# Fitting an antibody to a winged helix-turn-helix regulator

This site posed a mixed chemical problem: a charged loop and polar strands lay beside a helix bearing greasy side chains. An antibody had to cover the nonpolar surface while finding partners for nearby charges and backbone groups. The target was a winged helix-turn-helix transcriptional regulator from a Candidatus Saccharibacteria bacterium.

Target: MIKTNNVEILKALADETRLRLLSKIVDSKRPTLTCEIIDSCASFLELSQPTISHHINKLVLAGILNEHKQSKQKAYTLNFMLLESIGIDIAKLSNQ

Starting antibody Fv: VH: EVQLVESGGGLVQPGGSLRLSCAASGFTLRDYYTHWVRQAPGKGLEWVGLIYANLGVTIYDPKFQDRATISADNSKNTAYLQMNSLRAEDTAVYYCARQNQVGIDYWGQGTLVTVSS VL: DIQMTQSPSSLSASVGDRVTITCRASRDIRFYVNWYQQKPGKAPKVLIYYADILEEGVPSRFSGSGSGTDYTLTISSLQPEDFATYYCLQSFRAPLTFGQGTKVEIK

Co-folded model of the target and the binder:
């Protein structure tokens, strides 16, 4: 049975750029994204800083990424437990 | 000051029910995952389930799913655990715990439920 | 379900000793492991999350490491206040599962 909030998660996943972002996180040795204003996130995704911030925020608001302060940087971890709880295999879904 | 206070424990007969409360203060409960974890006397920690009210998510350990219900009342900033069909092995201290963005960071002091005739 | 096998189940050590506690998951948990300390009659307290991130206010003698299925909590120089039971918890998949605990006793 689909809960109303599952729709918001699916809406957050229904974007090519966000799926590409998640694919990079899933494929990394450590499925975390340390996105400071340093070039690693922007270069990693070939996006402008405002564009990547927009997409990351959508994933955070939907609970797909957990935002966490690590020292003076923001880090984001993928919420595998949430996605699996609604039947989503994120590795398969994002592997496009 | 982040605080979680469990209540509603006590002595229950086998086949009975429990309804535990987890009153949160110092943060807005619906913005965090709230877990229920129990610990039988002298034993280890056992996860029961969680609620994330902002997304309407509840997840249970399958062994409790038929008889446990986790809910929240956002106006009271309180989460609840209802368990039915209690058995002696359900005797435990029941904790509620908050999950921040990276893990469970605050625990209540727990409330003891004793299931005995 | 992901089984967490924690070892040893108990140990005795002297103040100043290096203590190592391990958890082995039945499958890869991708660093989604937290470590908790519990003193008698008290609720658990988080030490380490996401395998190796130290919780704020936790002494630097505590550290975490590992990858894949094997994770370790290390106390570099055991102090009298460190006698407690330690638990690992995997949060990669529901149901969340704890190791069975390691009781650390001070000689």
């Amino acid at each position: 049975m689909i809960k109303t909030n599952n729709v918001e998660i699916l809406k957050a996943l229904a974007d090519e750029t966000r799926l590409r972002l998640l694919s990079k996180i899933v494929d990394s040795k450590r499925p975390t994204l340390t996105c400071e204003i340093i070039d690693s996130c922007a270069s990693f995704l070939e996006l402008s800083q405002p564009t990547i911030s927009h997409h990351i925020n959508k994933l955070v608001l939907a609970g797909i990424l957990n935002e966490h302060k690590q020292s003076k940087q923001k880090a984001y971890t993928l919420n595998f437990m949430l996605l699996e709880s609604i039947g989503i295999d994120i590795a398969k879904l994002s592997n496009q | 000051e982040v605080q979680l206070v469990e209540s509603g424990g006590g002595l229950v007969q086998p086949g009975g029910s429990l309804r535990l409360s987890c009153a949160a203060s110092g943060f807005t409960l619906r913005d965090y995952y709230t877990h229920w974890v129990r610990q039988a006397p002298g034993k280890g920690l056992e996860w029961v389930g969680l609620i994330y009210a902002n997304l309407g998510v509840t997840i249970y350990d399958p062994k409790f799913q038929d008889r446990a219900t986790i809910s929240a009342d956002n106006s009271k900033n309180t989460a609840y655990l209802q368990m039915n069909s209690l058995r002696a092995e359900d005797t435990a201290v029941y904790y509620c715990a908050r999950q921040n963005q990276v893990g469970i960071d605050y625990w209540g002091q727990g409330t003891l439920v004793t299931v005995s005739s | 379900d992901i089984q967490m096998t924690q070892s040893p189940s108990s140990l005795s050590a002297s103040v100043g000793d290096r203590v190592t506690i391990t958890c082995r998951a039945s499958r890869d948990i991708r660093f989604y492991v937290n470590w908790y300390q519990q003193k008698p009659g008290k609720a658990p307290k988080v030490l380490i999350y996401y395998a190796d991130i130290l919780e704020e206010g936790v002494p630097s003698r505590f550290s975490g490491s590992g990858s894949g299925t094997d994770y370790t909590l290390t106390i570099s120089s055991l102090q009298p206040e460190d006698f407690a039971t330690y638990y690992c918890l995997q949060s990669f998949r529901a149901p969340l599962t704890f190791g069975q605990g390691t009781k650390v006793e001070i000689k």

All structures and effects here came from computation, with none measured experimentally. Numbering runs sequentially along each chain rather than following an antibody scheme. Each design was compared with the parent, meaning the best design up to that point.

## The light chain's first and second loops

The first design changed Y to S at light position 32. The tyrosine had hydrogen-bonded to the backbone of target L78 and rested against target F80. The predicted effect was strongly negative, and no reliable binding arrangement emerged. Serine keeps a hydroxyl, but probably could neither reach that backbone nor cover the phenylalanine.

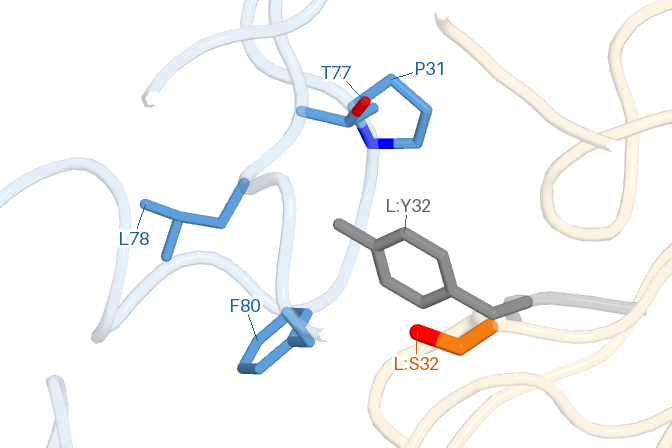
Y to S at light position 32 near target L78 and F80, with the old side chain gray, the new one orange and target residues blue. Each close-up shows one of several predicted models, with close polar atoms joined by dashes; the text counts only contacts that most of the models share.

Changing D to G at light position 52 removed an aspartate that formed a salt bridge with target R30. This had a large negative predicted effect and left the complex without a dependable model. The lost charge pairing was a likely cause, though glycine may also have loosened the loop.

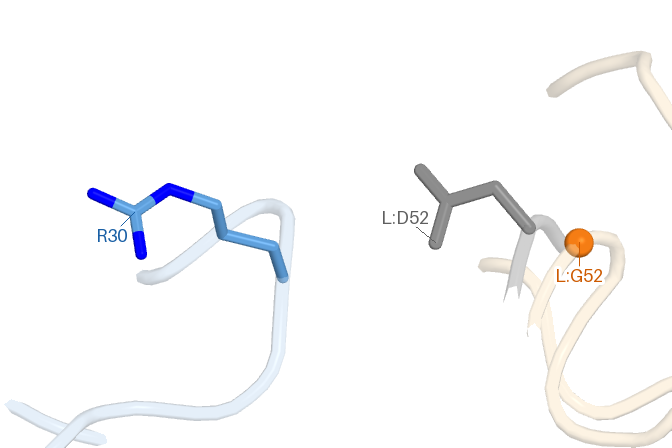
D to G at light position 52, beside target R30.

## The heavy chain's second loop

Next came G to E at heavy position 56, where the backbone had hydrogen-bonded to target K3. The predicted effect was neutral, so the parent stayed. The glutamate only grazed target K3 and N5, suggesting that this edge tolerated a side chain without rewarding it.

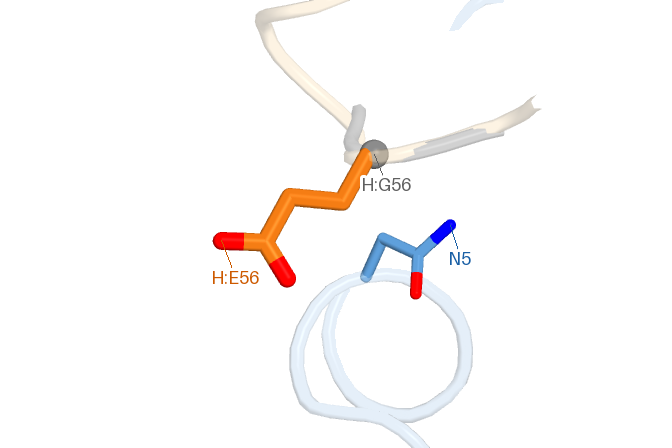
G to E at heavy position 56, beside target N5.

At heavy position 57, V to W replaced a valine that just brushed target L82. The predicted effect was negative. Tryptophan lay against target T4 and L82, and the light chain added contacts with target P31 and F80, but heavy L55 lost its packing and backbone hydrogen bond with target N5. The bulky ring may have displaced its own loop.

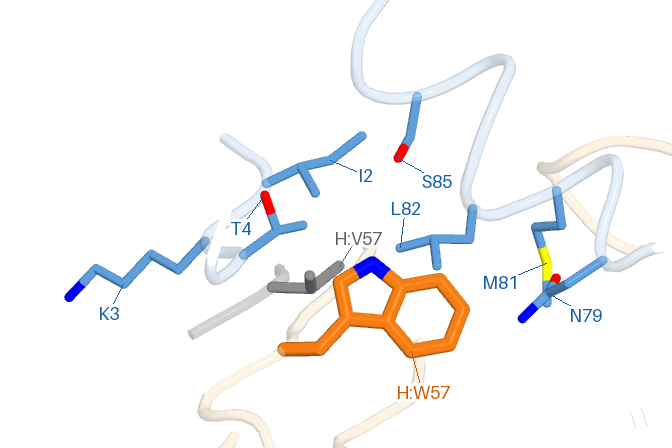
V to W at heavy position 57, with target residues including T4 and L82.

## Around target R30, N79 and M81

Light Y50 lay against target R30, T32 and T77, with a backbone hydrogen bond to target R30. Changing Y to F at this position had essentially no predicted effect, and the tyrosine was kept. Phenylalanine preserved those contacts and added target P31, so the hydroxyl appeared dispensable in this parent.

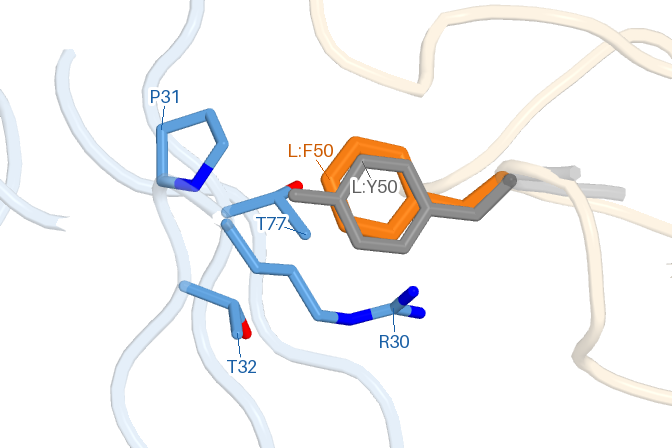
Y to F at light position 50, among target R30, P31, T32 and T77.

One design combined Y to I at heavy position 33 with L to F at light position 96. The tyrosine had hydrogen-bonded to target N79, and the leucine had touched target M81. Together their predicted effect was strongly negative, with no trustworthy placement on the target. A lost hydrogen bond or crowding at the methionine could have been responsible, but the changes were not tested separately.

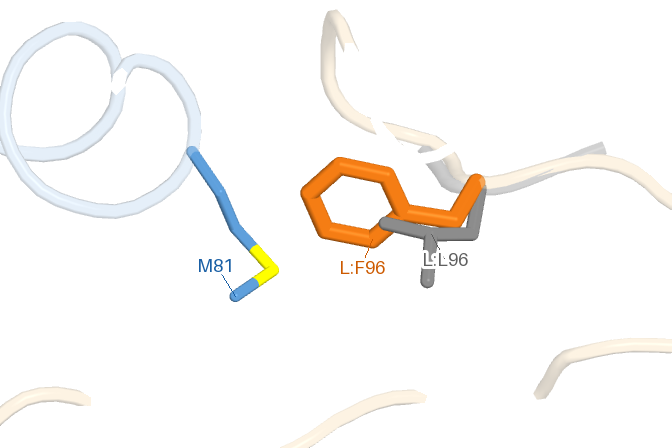
L to F at light position 96, beside target M81.

D to N at light position 52 revisited the salt bridge with target R30. The predicted effect was heavily negative, and the complex could not be modelled with confidence. Asparagine has nearly the shape of aspartate without its charge, so this result and the glycine one both pointed to a need for the negative charge.

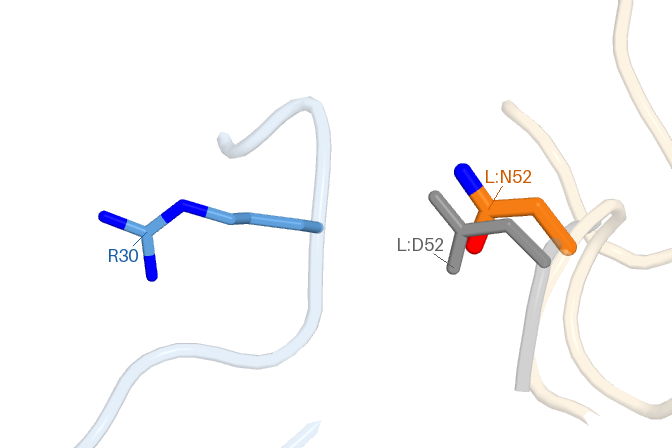
D to N at light position 52, beside target R30.

With Y to K at light position 50, a flexible cation replaced the ring lying against target R30, T32 and T77. A large negative effect was predicted, and no convincing complex formed. Since phenylalanine had been tolerated, the likely problems were losing the flat ring and putting positive charge beside the target's arginine.

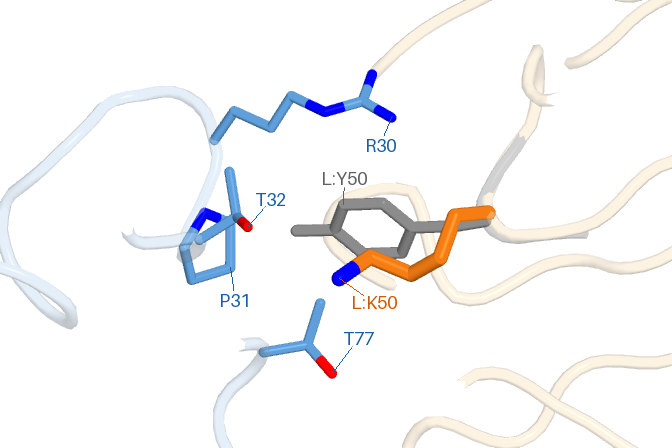
Y to K at light position 50, overlaid on the parent's pose with target R30, P31, T32 and T77.

## The third loops and the heavy chain's second loop

The change of V to L at heavy position 102 lengthened a side chain touching target H68. Its predicted effect was positive, and this design became the parent. Leucine kept the contact, while light Y50 gained a hydrogen bond to target T32. The longer side chain perhaps fitted the histidine better and subtly adjusted how the antibody sat.

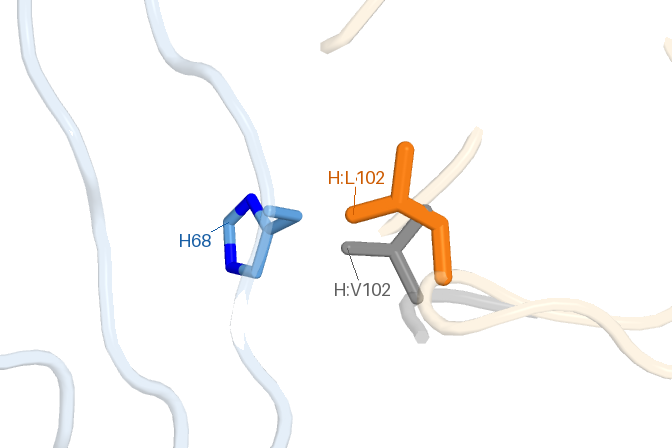
V to L at heavy position 102, beside target H68.

Q to A at heavy position 101 was paired with F to W at light position 92. The old residues had contacted target E67 and F80, respectively. For the pair, the predicted effect was negative. Alanine met target N66, E67 and H68 and made a backbone hydrogen bond to target T77, while tryptophan stayed on target F80. Heavy Y33 and Y52 gained hydrogen bonds, but the light chain lost contacts with target P31, T32 and T77. The antibody seemed to shift toward its heavy side at the light chain's expense, though neither change could be singled out.

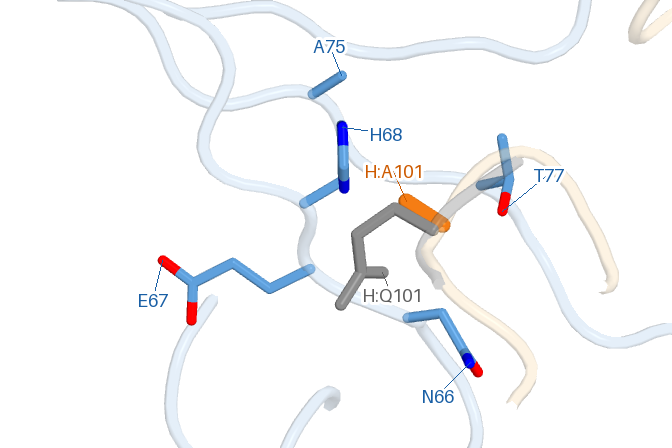
Q to A at heavy position 101, with the parent overlaid on the new pose near target N66, E67, H68 and T77.

Another pair was Y to H at heavy position 52, which had no consistent target contact, and F to Y at light position 92, which touched target F80. The predicted effect was positive, and both were carried forward. The histidine made no steady contact either, and the tyrosine remained on target F80. Light Y50 gained a hydrogen bond to the target P31 backbone, while light Y32 lost touch with target T77. These small shifts did not reveal which change helped.

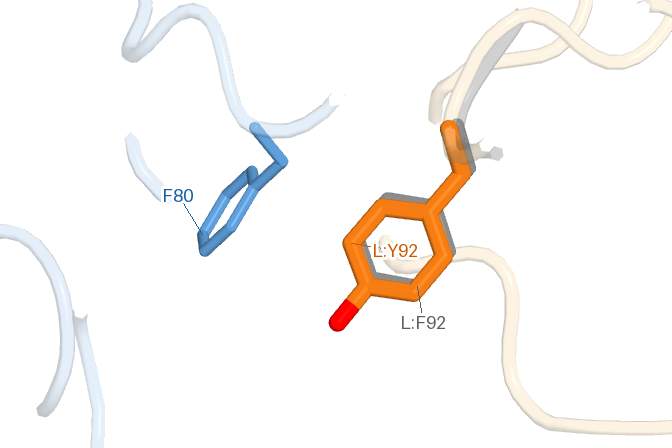
F to Y at light position 92, beside target F80.

N to R at heavy position 54 altered a residue with no steady target contact in this parent. The predicted effect came out positive, making this the new parent. Arginine merely skimmed target L61, and light Y50 lost its hydrogen bond to target P31. The contacts did not explain the gain.

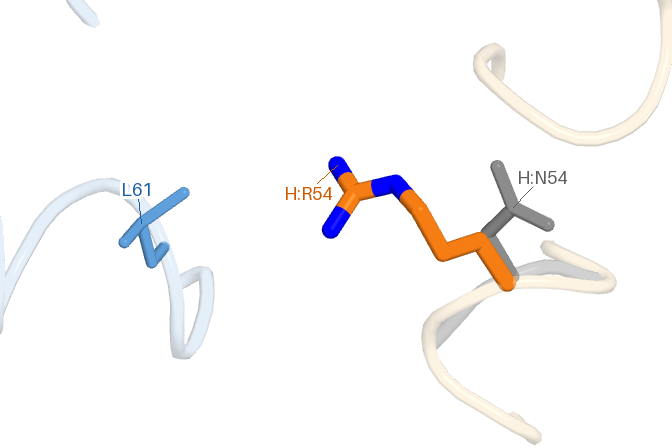
N to R at heavy position 54, beside target L61.

Heavy position 102, in contact with target H68, was then changed from L to Y. Here the predicted effect was negative. Tyrosine kept that contact and hydrogen-bonded to the target K69 backbone, and heavy Q101 also reached target H68. Considering valine, leucine and tyrosine together, a medium aliphatic side chain seemed to fit best, and the extra hydrogen bond apparently could not offset the ring's bulk.

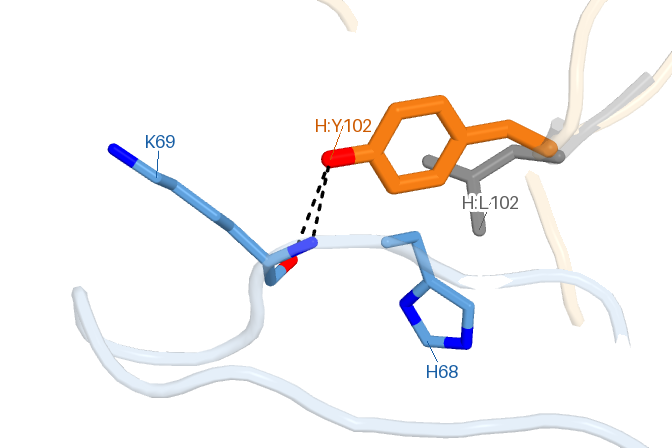
L to Y at heavy position 102, near target H68 and K69.

## The target loop and the neighbouring helix

Light R30 hydrogen-bonded to the backbones of target V26 and S28 and leaned on target P31. Changing it from R to Y gave a strongly negative predicted effect. Tyrosine kept only the proline contact, and light F31 lost target K29, despite new contacts from heavy Q101 and light Y50. Arginine can donate hydrogen bonds to several backbone carbonyls at once, which tyrosine probably could not reproduce.

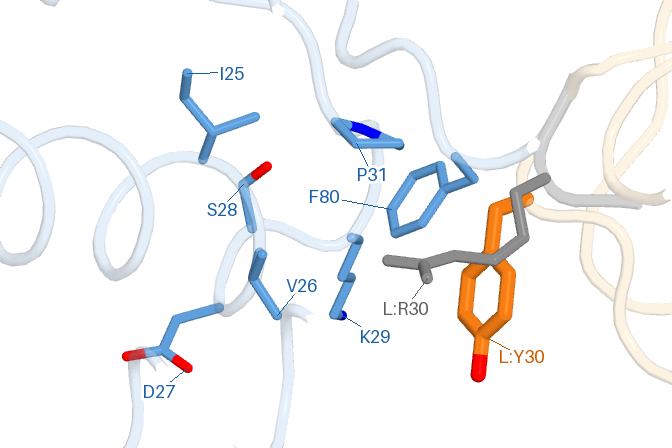
R to Y at light position 30, near target V26, S28, K29 and P31.

Q to N at heavy position 101 came with A to F at light position 94. The glutamine had touched target E67 and the alanine target M81. Their combined predicted effect was negative. Asparagine contacted target N66 and E67, hydrogen-bonding to the latter's backbone. Phenylalanine spread over target M81, E84 and S85, with a backbone hydrogen bond to target E84. However, heavy L50 lost target M81, and light R93 lost its salt bridge to target E84. The ring may have crowded out these neighbours, although the asparagine could also have contributed.

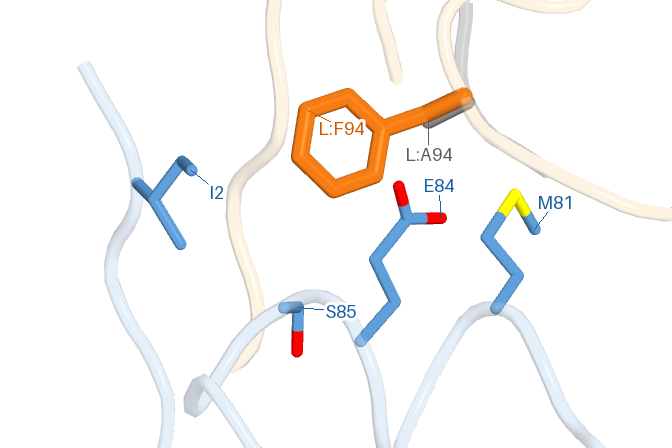
A to F at light position 94, near target M81, E84 and S85.

A further design joined Y to H at light position 32 with D to S at light position 52. The tyrosine had touched target P31 and F80 and hydrogen-bonded to the target L78 backbone, while the aspartate had paired with target R30. The predicted effect was sharply negative. Histidine retained the contacts with target L78 and F80, but serine barely reached target P31, and light R30 and Y50 both lost hydrogen bonds to the target loop. This matched the earlier removals of the aspartate, without clearing the histidine of a role.

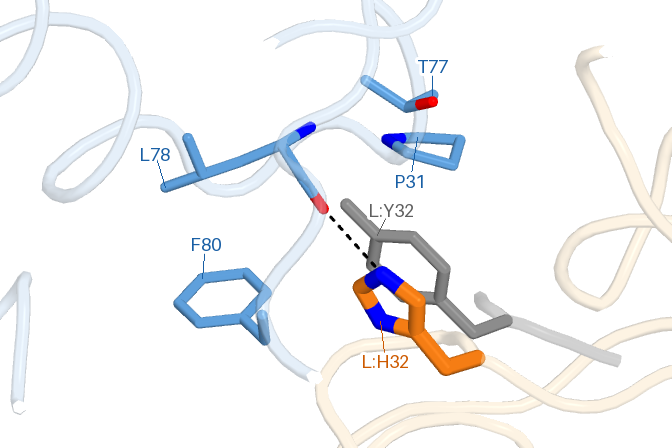
Y to H at light position 32, near target P31, T77, L78 and F80.

On the heavy chain, L to S at position 55 accompanied I to L at position 59. The original leucine had only grazed target N5, L61, A62 and G63, whereas the isoleucine had rested on target M81 and S85. The predicted effect was negative by a wide margin. Serine contacted target N5 and the new leucine kept target S85, but both heavy position 59 and light A94 lost target M81. Uncovering the methionine was a plausible cause, though the changes' shares remained unknown.

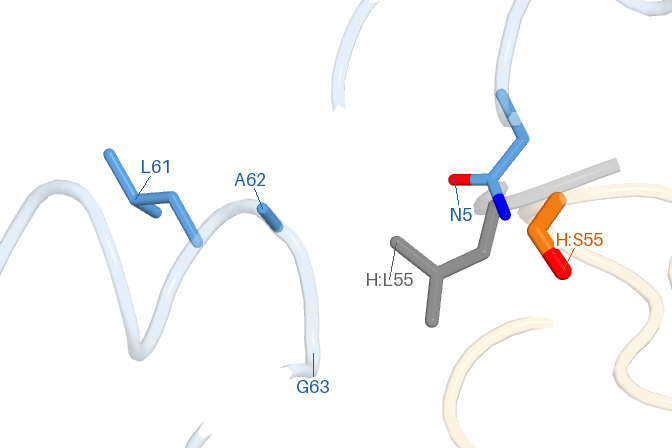
L to S at heavy position 55, near target N5, L61, A62 and G63.

R to S at light position 30 shortened the side chain that reached the target V26 and S28 backbones and touched target P31. The predicted effect was strongly negative. Serine, like tyrosine, held only the proline contact, reinforcing the inference that the backbone hydrogen bonds were what mattered.

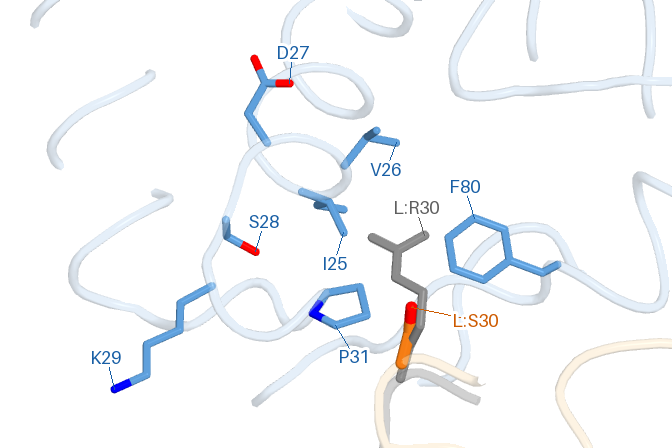
R to S at light position 30, near target V26, S28 and P31.

## What this target wants from a binder

The best design carried Y to H at heavy position 52, N to R at heavy position 54, V to L at heavy position 102 and F to Y at light position 92. Its predicted effect relative to the start was strongly positive, and its interface was modelled with confidence.

Best design: VH: EVQLVESGGGLVQPGGSLRLSCAASGFTLRDYYTHWVRQAPGKGLEWVGLIHARLGVTIYDPKFQDRATISADNSKNTAYLQMNSLRAEDTAVYYCARQNQLGIDYWGQGTLVTVSS VL: DIQMTQSPSSLSASVGDRVTITCRASRDIRFYVNWYQQKPGKAPKVLIYYADILEEGVPSRFSGSGSGTDYTLTISSLQPEDFATYYCLQSYRAPLTFGQGTKVEIK

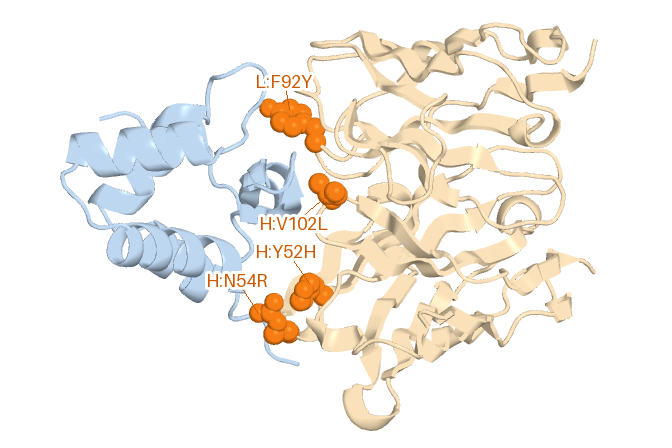
The final complex, with the target pale blue, the antibody pale orange and side chains that differ from the start as orange spheres.

The predictions favored a precise light-chain grip on the target loop: arginine at position 30 for the backbone carbonyls, aspartate at 52 for target R30, and an aromatic ring at 50. They also favored tyrosine at light position 32, bridging the target L78 backbone and F80, with light Y92 alongside.

Around target M81, they favored keeping the aliphatic cluster of heavy L50 and I59 and light A94 and L96, flanked by the salt bridge from light R93 to target E84. That evidence came from paired changes and was less certain. Against target H68, leucine was the preferred residue at heavy position 102.

The changes to avoid, by these predictions, were neutralizing light D52, replacing light R30, shrinking light Y32 to serine, putting lysine at light position 50, and adding large rings at heavy positions 57 or 102. New contacts often brought no predicted benefit when they came at the cost of established ones.